User: An isoleucine sits on a strand of the target, a peptidylprolyl isomerase from Actinomycetes. How does this 70-residue minibinder meet it?

The target sequence is MRKTTAALSALALSTLVLTGCSAAAPTFDGAACERDSSAALERSVTVTGDLGAPQVEIELPVHTGKPAYADIITGDGRAITDSRQEAILTRVLVNGTTGQTLDAQLKLWSPESAGAELSGVDEALACATAGSRIVASIPASELPEGAAQQIGLDANDSLVAVYDVRYTALAKADGSAVFNDAPGLPSVVRAPDGRPGVIIPDTAAPKKTITETLLQGEHEKVGDGTALIRSTSVGWTSRSVGQTTWDATLTGTDGLPAEVVDAVSSSRVGSQLMVIVPTESGDDATVYVVDVLGVIPEELMGR

The starting binder is DYDEYRELFDDFLEEVEADGGKFIFPGEDSDDNDEDDILEFFDMLYEANDEDNFYAFIDEYERKMERLRQ

In silico complex, binder last:
Amino acid sequence: MRKTTAALSALALSTLVLTGCSAAAPTFDGAACERDSSAALERSVTVTGDLGAPQVEIELPVHTGKPAYADIITGDGRAITDSRQEAILTRVLVNGTTGQTLDAQLKLWSPESAGAELSGVDEALACATAGSRIVASIPASELPEGAAQQIGLDANDSLVAVYDVRYTALAKADGSAVFNDAPGLPSVVRAPDGRPGVIIPDTAAPKKTITETLLQGEHEKVGDGTALIRSTSVGWTSRSVGQTTWDATLTGTDGLPAEVVDAVSSSRVGSQLMVIVPTESGDDATVYVVDVLGVIPEELMGR
Amino acid sequence: DYDEYRELFDDFLEEVEADGGKFIFPGEDSDDNDEDDILEFFDMLYEANDEDNFYAFIDEYERKMERLRQ
Repeated sequence: MRKTTAALSALALSTLVLTGCSAAAPTFDGAACERDSSAALERSVTVTGDLGAPQVEIELPVHTGKPAYADIITGDGRAITDSRQEAILTRVLVNGTTGQTLDAQLKLWSPESAGAELSGVDEALACATAGSRIVASIPASELPEGAAQQIGLDANDSLVAVYDVRYTALAKADGSAVFNDAPGLPSVVRAPDGRPGVIIPDTAAPKKTITETLLQGEHEKVGDGTALIRSTSVGWTSRSVGQTTWDATLTGTDGLPAEVVDAVSSSRVGSQLMVIVPTESGDDATVYVVDVLGVIPEELMGR
Repeated sequence: DYDEYRELFDDFLEEVEADGGKFIFPGEDSDDNDEDDILEFFDMLYEANDEDNFYAFIDEYERKMERLRQ
């Protein structure tokens, strides 16, 4: 006799919740996070320095048959649990035999773009937390054609990459739903990846700016900081999409109306906002649905 | 059942249109709202087994419309 999954699901959920200090086990795109940190790589590479300023020493030549990684520092910040999340990384590239530093840069990264980064890096960074330091080794044979020669890496050597995870954005707004019963305003639904669907009603476009919180975020406040967002605009009269950034890298609020910028500044990360901005004529309006997905740490701005 | 859920979705879109409104979804790789974009939304909900999200949305929409008519 199979009772519906409700009874088994309730018992499983209760058990998982009651397992204590490790709330839900971390996942990446729904799969359990199982970090396979290489003790051999950890012995071969010493990394010192504060987060954002790694100093790398190669203790033993790094020769790996396949990409590997080692967790040097485990941070306590937001984890990378979704392939659409973006992170700000400090990356230092080092020749794994000679210890020569090849490159050092601050970069924006996502799991979806990881195939263009370095082989095995998506696995090294999946489930990583903000505040982490991770060493990855990538054999020369796993690099894009010609890349090893371009950076002076011999065929038997491995590239060593040190990643400091400086910040992690959300993939989509994760706030609690706020019931909106105001008549004559748009209704908004979200696809599973967070992309919004909008119903524009058959009512007159609002004559004044309207700001509604659709999902109430509980993470950090935006305030005067530089927000990272995804947005979708819909014309009231045209009943069509103006722009959407759901297919693009996270953006700031540049180019958006002041009313939208103000709403974002007053919100928390994790919020989804609806901002309806009338045209100057008052005959039309644009509906902006905005997911507030991050705030760039001050120390990373323009530096 | 896909066909049953699809009929509910189509009936809802007809309800929205009968009310004079329009459902708009910015599909992947699309800058227009066409039937393929709207079907993309439905397919995402169906594949994710996220029917309760859609039922809640329908309920919210219908409550708003009831209040508007009063």

Expert: The binder surrounds that residue, Ile199, with Phe12, Val16, Phe23, Phe57 and Tyr61, while its short strand pairs with the target's backbone at Val198 and Ile200. All structures and binding effects here are predicted, not measured. Residues numbered up to 70 below are the binder's; higher numbers are the target's.

User: What happens with M44V and L45D?

Expert: In the binder's second helix, Met44 rests on Ala191 and Asp193, and Leu45 on Pro192. The variant is computed to be strongly unfavorable. Both new residues touch Pro192, and Phe25 loses its hold on the target. Aspartate probably suits this nonpolar spot poorly, though either mutation could be responsible.

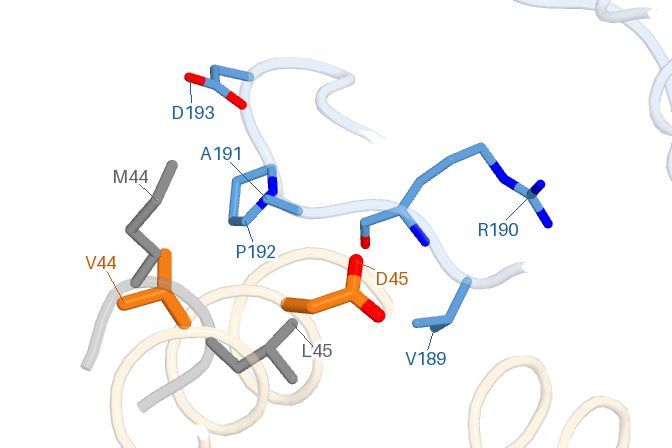
M44V and L45D near target Ala191, Pro192 and Asp193, with old side chains gray, new ones orange and target residues blue. Only one of the repeated predictions is pictured each time, with dashes for its possible hydrogen bonds; the text counts only contacts that most of the models share.

User: And V16L, G20H and E28Q?

Expert: Val16, in the first helix, touches Ile199. In the loops, Gly20's backbone hydrogen-bonds to Arg239, and Glu28 grazes Arg195 and Asp247. Together these are computed to be very unfavorable. Leu16 keeps Ile199 but Phe12 loses it, His20 drops the hydrogen bond, and Gln28 stays peripheral. The larger side chains may crowd this corner.

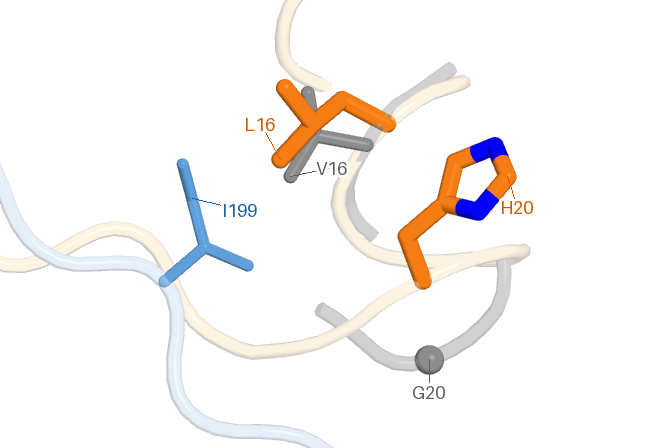
G20H and V16L with target Ile199, the old binder laid onto the new pose.

User: What about E28R with F57V?

Expert: Glu28 lies at the rim, while Phe57, in the third helix, covers Ser187, Val188, Val189 and Ile199. The computed effect is neutral, so the starting design remains the running best. Arg28 hardly engages, Val57 retains only Val189, and Phe41 gains Arg190. A smaller nonpolar side chain seems tolerable at 57.

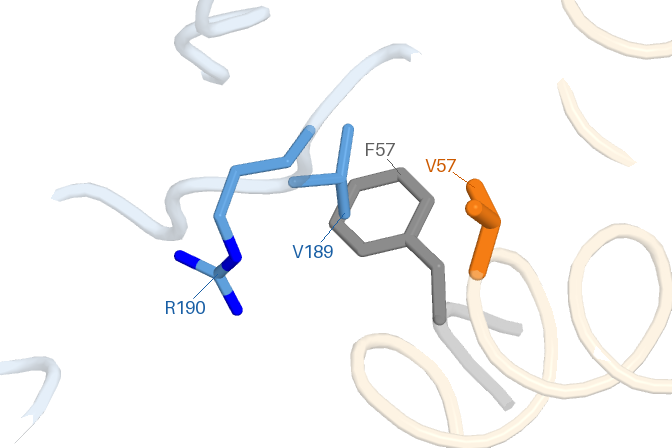
F57V beside target Val189 and Arg190, the old binder laid onto the new pose.

User: How do A56F and R67K fare?

Expert: Both are in the third helix, where Ala56 has no stable contact and Arg67 forms a salt bridge with Asp181. This pair is computed to be favorable and becomes the running best. Phe56 reaches Ala177, Val178 and Phe179, while Lys67 keeps the bridge and adds Pro183. Covering more nonpolar loop surface plausibly helps, although neither mutation is tested alone.

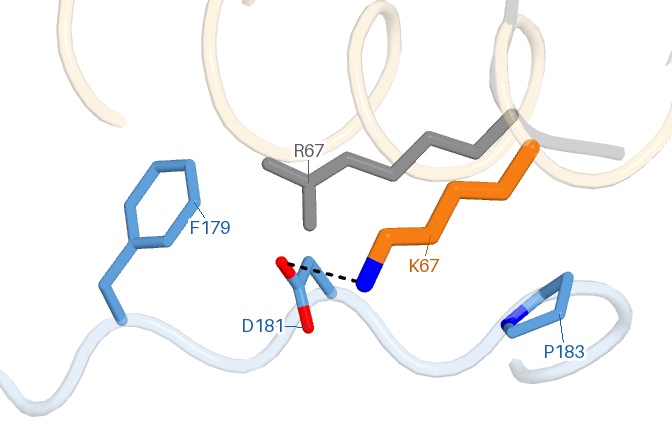
R67K with target Phe179, Asp181 and Pro183.

User: What do R63L, K64F and K67D do to that helix?

Expert: Arg63 and Lys67 both form salt bridges with Asp181, which Lys64 also touches while hydrogen-bonding to Pro186's backbone. The combination is computed to be highly unfavorable. The binder shifts: Leu63 loses contact, Phe64 meets Ser187, and Asp67 meets Phe179. Removing all the positive charge around Asp181 is a likely cause.

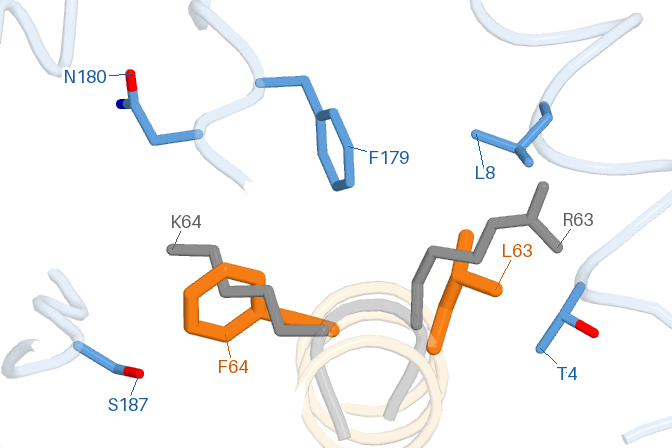
K64F and R63L near target Phe179, Asn180 and Ser187, the old binder laid onto the new pose.

User: And F41H with K67F?

Expert: Phe41, in the second helix, lies against Val189 and Ala191; Lys67 contacts Asp181 and Pro183. Here the computed change is strongly unfavorable. His41 only brushes Ala191 and Pro192, while Phe67 turns to Gly184 and Thr203, and Leu68 loses Pro183 and Thr203. The more polar histidine may cover this hydrophobic patch poorly, and the salt bridge at 67 also goes.

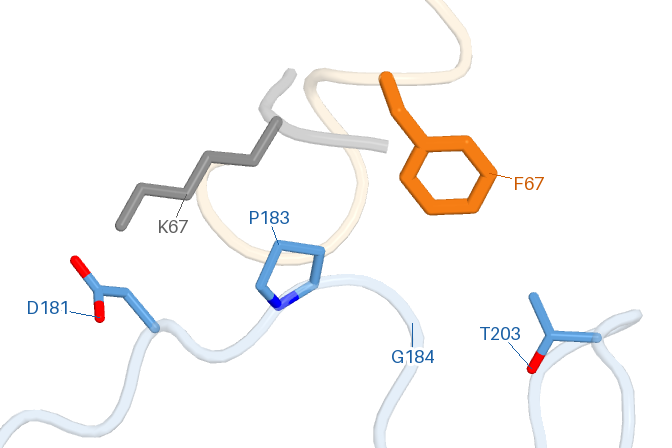
K67F with target Asp181, Pro183, Gly184 and Thr203.

User: What follows from K22W, I24W and K64Q?

Expert: On the binder's strand, Lys22 touches Arg239 and hydrogen-bonds to its backbone, and Ile24 contacts Ile200, Val234 and Arg239. Lys64 meets Asp181 and Pro186. The variant is computed to be very unfavorable. Strand pairing survives, but Trp22 loses the bond to Arg239, Trp24 takes Val241 from Pro26, and Gln64 bonds to Asn180 instead. The tryptophans may be too bulky here.

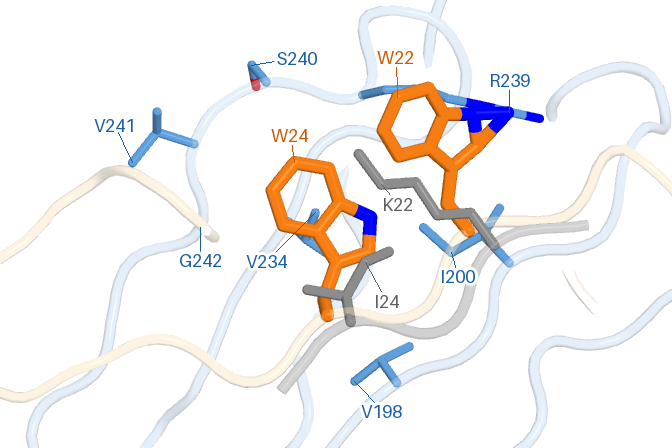
I24W and K22W among target Val198, Ile200, Val234, Arg239 and Val241.

User: How about F25L and N53S?

Expert: Phe25, just past the strand, covers Ala191, Arg195 and Pro196; Asn53, in the third helix, hydrogen-bonds to Arg190's backbone. These are computed to be unfavorable. Leu25 merely skims Gly197 and Val241, and Ser53 loses contact. Both smaller side chains seem to fall short, with little to replace them.

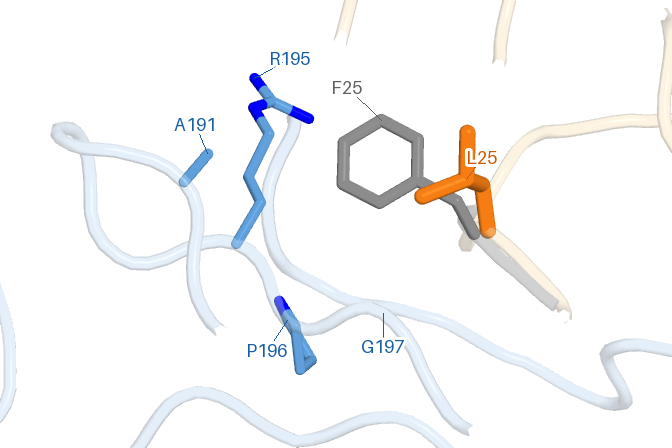
F25L with target Ala191, Arg195, Pro196 and Gly197.

User: What of I24V, L45I and F54V?

Expert: Ile24 pairs with Val198 and touches Ile200, Val234 and Arg239. Leu45 now only grazes Pro192, and Phe54, in the third helix, has no lasting contact. Computed to be favorable, this variant becomes the running best. Val24 keeps the pairing and Val234, Ile45 meets Ala191, and Val54 brushes Val189. Phe25 loses its contacts, but Phe41 spreads onto Arg190, Pro196 and Gly197. The gain may come from this joint repacking.

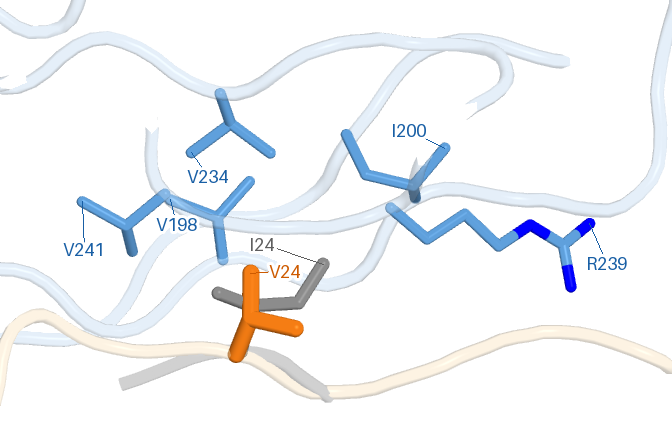
I24V with target Val198, Ile200, Val234 and Arg239.

User: And E60D with K67D?

Expert: Glu60, in the third helix, touches Phe179 and hydrogen-bonds to Asn180's backbone; Lys67 pairs with Asp181. The result is computed to be about even, and neither mutation is kept. Asp60 bonds to Ser187 and Asp67 scarcely reaches Pro183, while Tyr61 and Lys64 gain backbone hydrogen bonds. These may compensate, so the salt bridge at 67 appears replaceable.

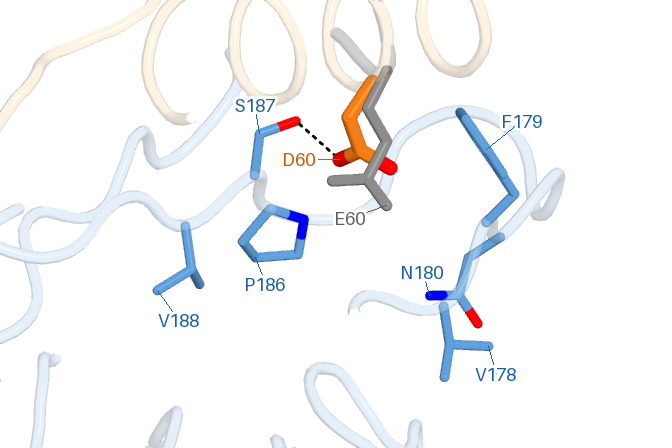
E60D near target Phe179, Asn180 and Ser187.

User: What happens with G27N and F57W?

Expert: Gly27, in a loop, grazes Asp247, and Phe57 spans Ser187 to Val189 plus Ile199. The pair is computed to be unfavorable. Asn27 stays marginal, while Trp57 trades most of that patch for Arg190, keeping Val189. Phe41 loses Pro196 and Gly197, suggesting that the larger ring disturbs neighboring packing.

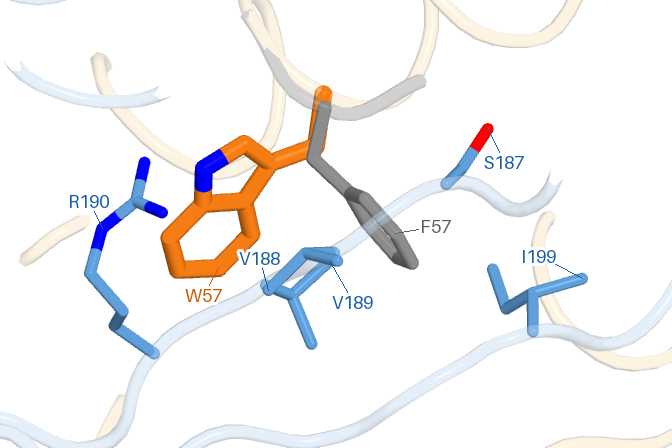
F57W with target Ser187, Val189, Arg190 and Ile199.

User: And M44K, F57N and E60M?

Expert: Met44 now rests on Pro192, Phe57 on the patch around Val189, and Glu60 on Phe179 and Asn180. The computed outcome is unfavorable. Lys44 gains a salt bridge with Asp193 but approaches the positive Arg195. Asn57 touches Val189 and bonds to Arg190's backbone, and Met60 keeps only Phe179. The new polar contacts apparently fail to repay the lost packing.

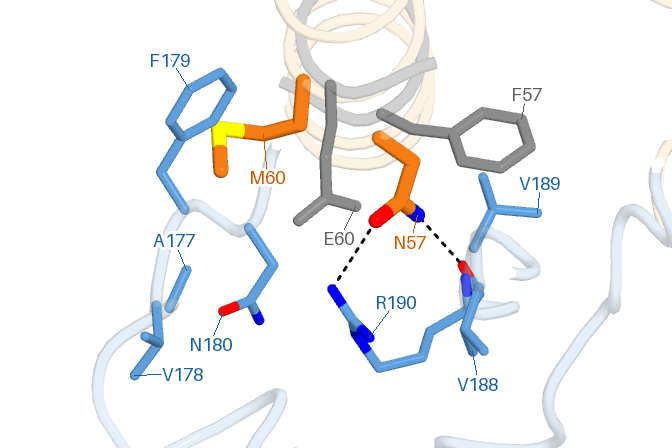
F57N and E60M near target Phe179, Asn180, Val189 and Arg190.

User: How do E28L and A48P fare?

Expert: Glu28 now has no consistent contact, while Ala48, in the second helix, touches Pro192. They are computed to be highly unfavorable. Leu28 only skims Arg195 and Asp247, Pro48 leaves the target, and Lys22 loses its bond to Arg239. Proline lacks the amide hydrogen that helices rely on and may distort this one.

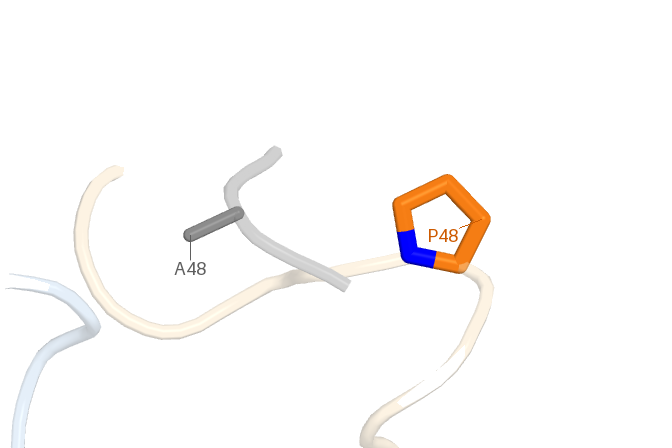
A48P, with the old binder laid onto the new pose and no target residue close enough to draw.

User: What about F57S and K67R?

Expert: Phe57 covers Ser187 to Val189 and Ile199, and Lys67 holds Asp181 and Pro183. This variant is computed to be strongly unfavorable. The binder moves, Ser57 bonds to Arg190's backbone, and Arg67 meets Phe179 without a salt bridge. Since arginine forms that bridge in the starting design, the small, polar serine is the likelier cause.

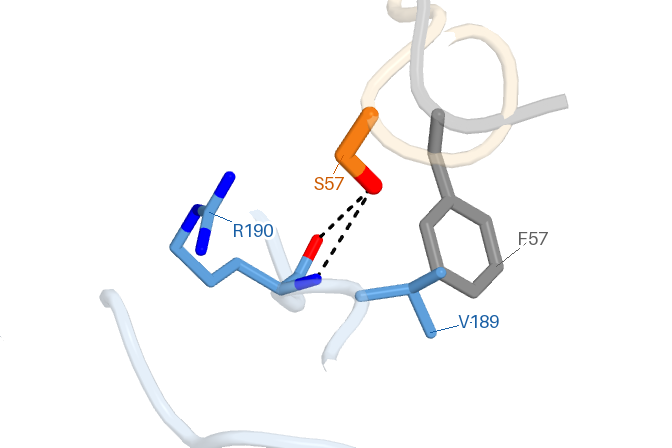
F57S near target Val189 and Arg190, the old binder laid onto the new pose.

User: Which design is best overall?

Expert: The one carrying I24V, L45I, F54V, A56F and R67K. It is computed to be far more favorable than the start, with a confidently predicted interface.

Its sequence is DYDEYRELFDDFLEEVEADGGKFVFPGEDSDDNDEDDILEFFDMIYEANDEDNVYFFIDEYERKMEKLRQ

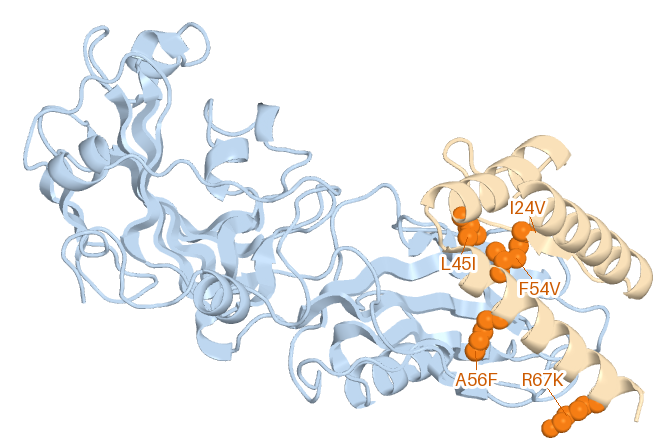
The whole final complex, with the target pale blue, the binder pale orange and side chains that differ from the start as orange spheres.

User: So what does this target want from a binder?

Expert: The predictions favor a strand at binder positions 22 to 24 paired with Val198 and Ile200, with a compact residue at 24 and Gly20 and Lys22 bonding to Arg239. Around Ile199 and Val189 they favor nonpolar side chains: Phe12, Val16, Phe23, Phe41 and, at 57, phenylalanine or valine. Met44, Ile45 and Ala48 cover Ala191 and Pro192. The target's loop suits an aromatic at 56 against Phe179 and positive charge from 63, 64 and 67 near Asp181, though 67 can vary.

They disfavor variants with bulky strand residues, histidine at 20 or 41, aspartate at 45, proline at 48, tryptophan or polar residues at 57, or no positive charge facing Asp181. Because every variant combines mutations, these single-position preferences remain inferences.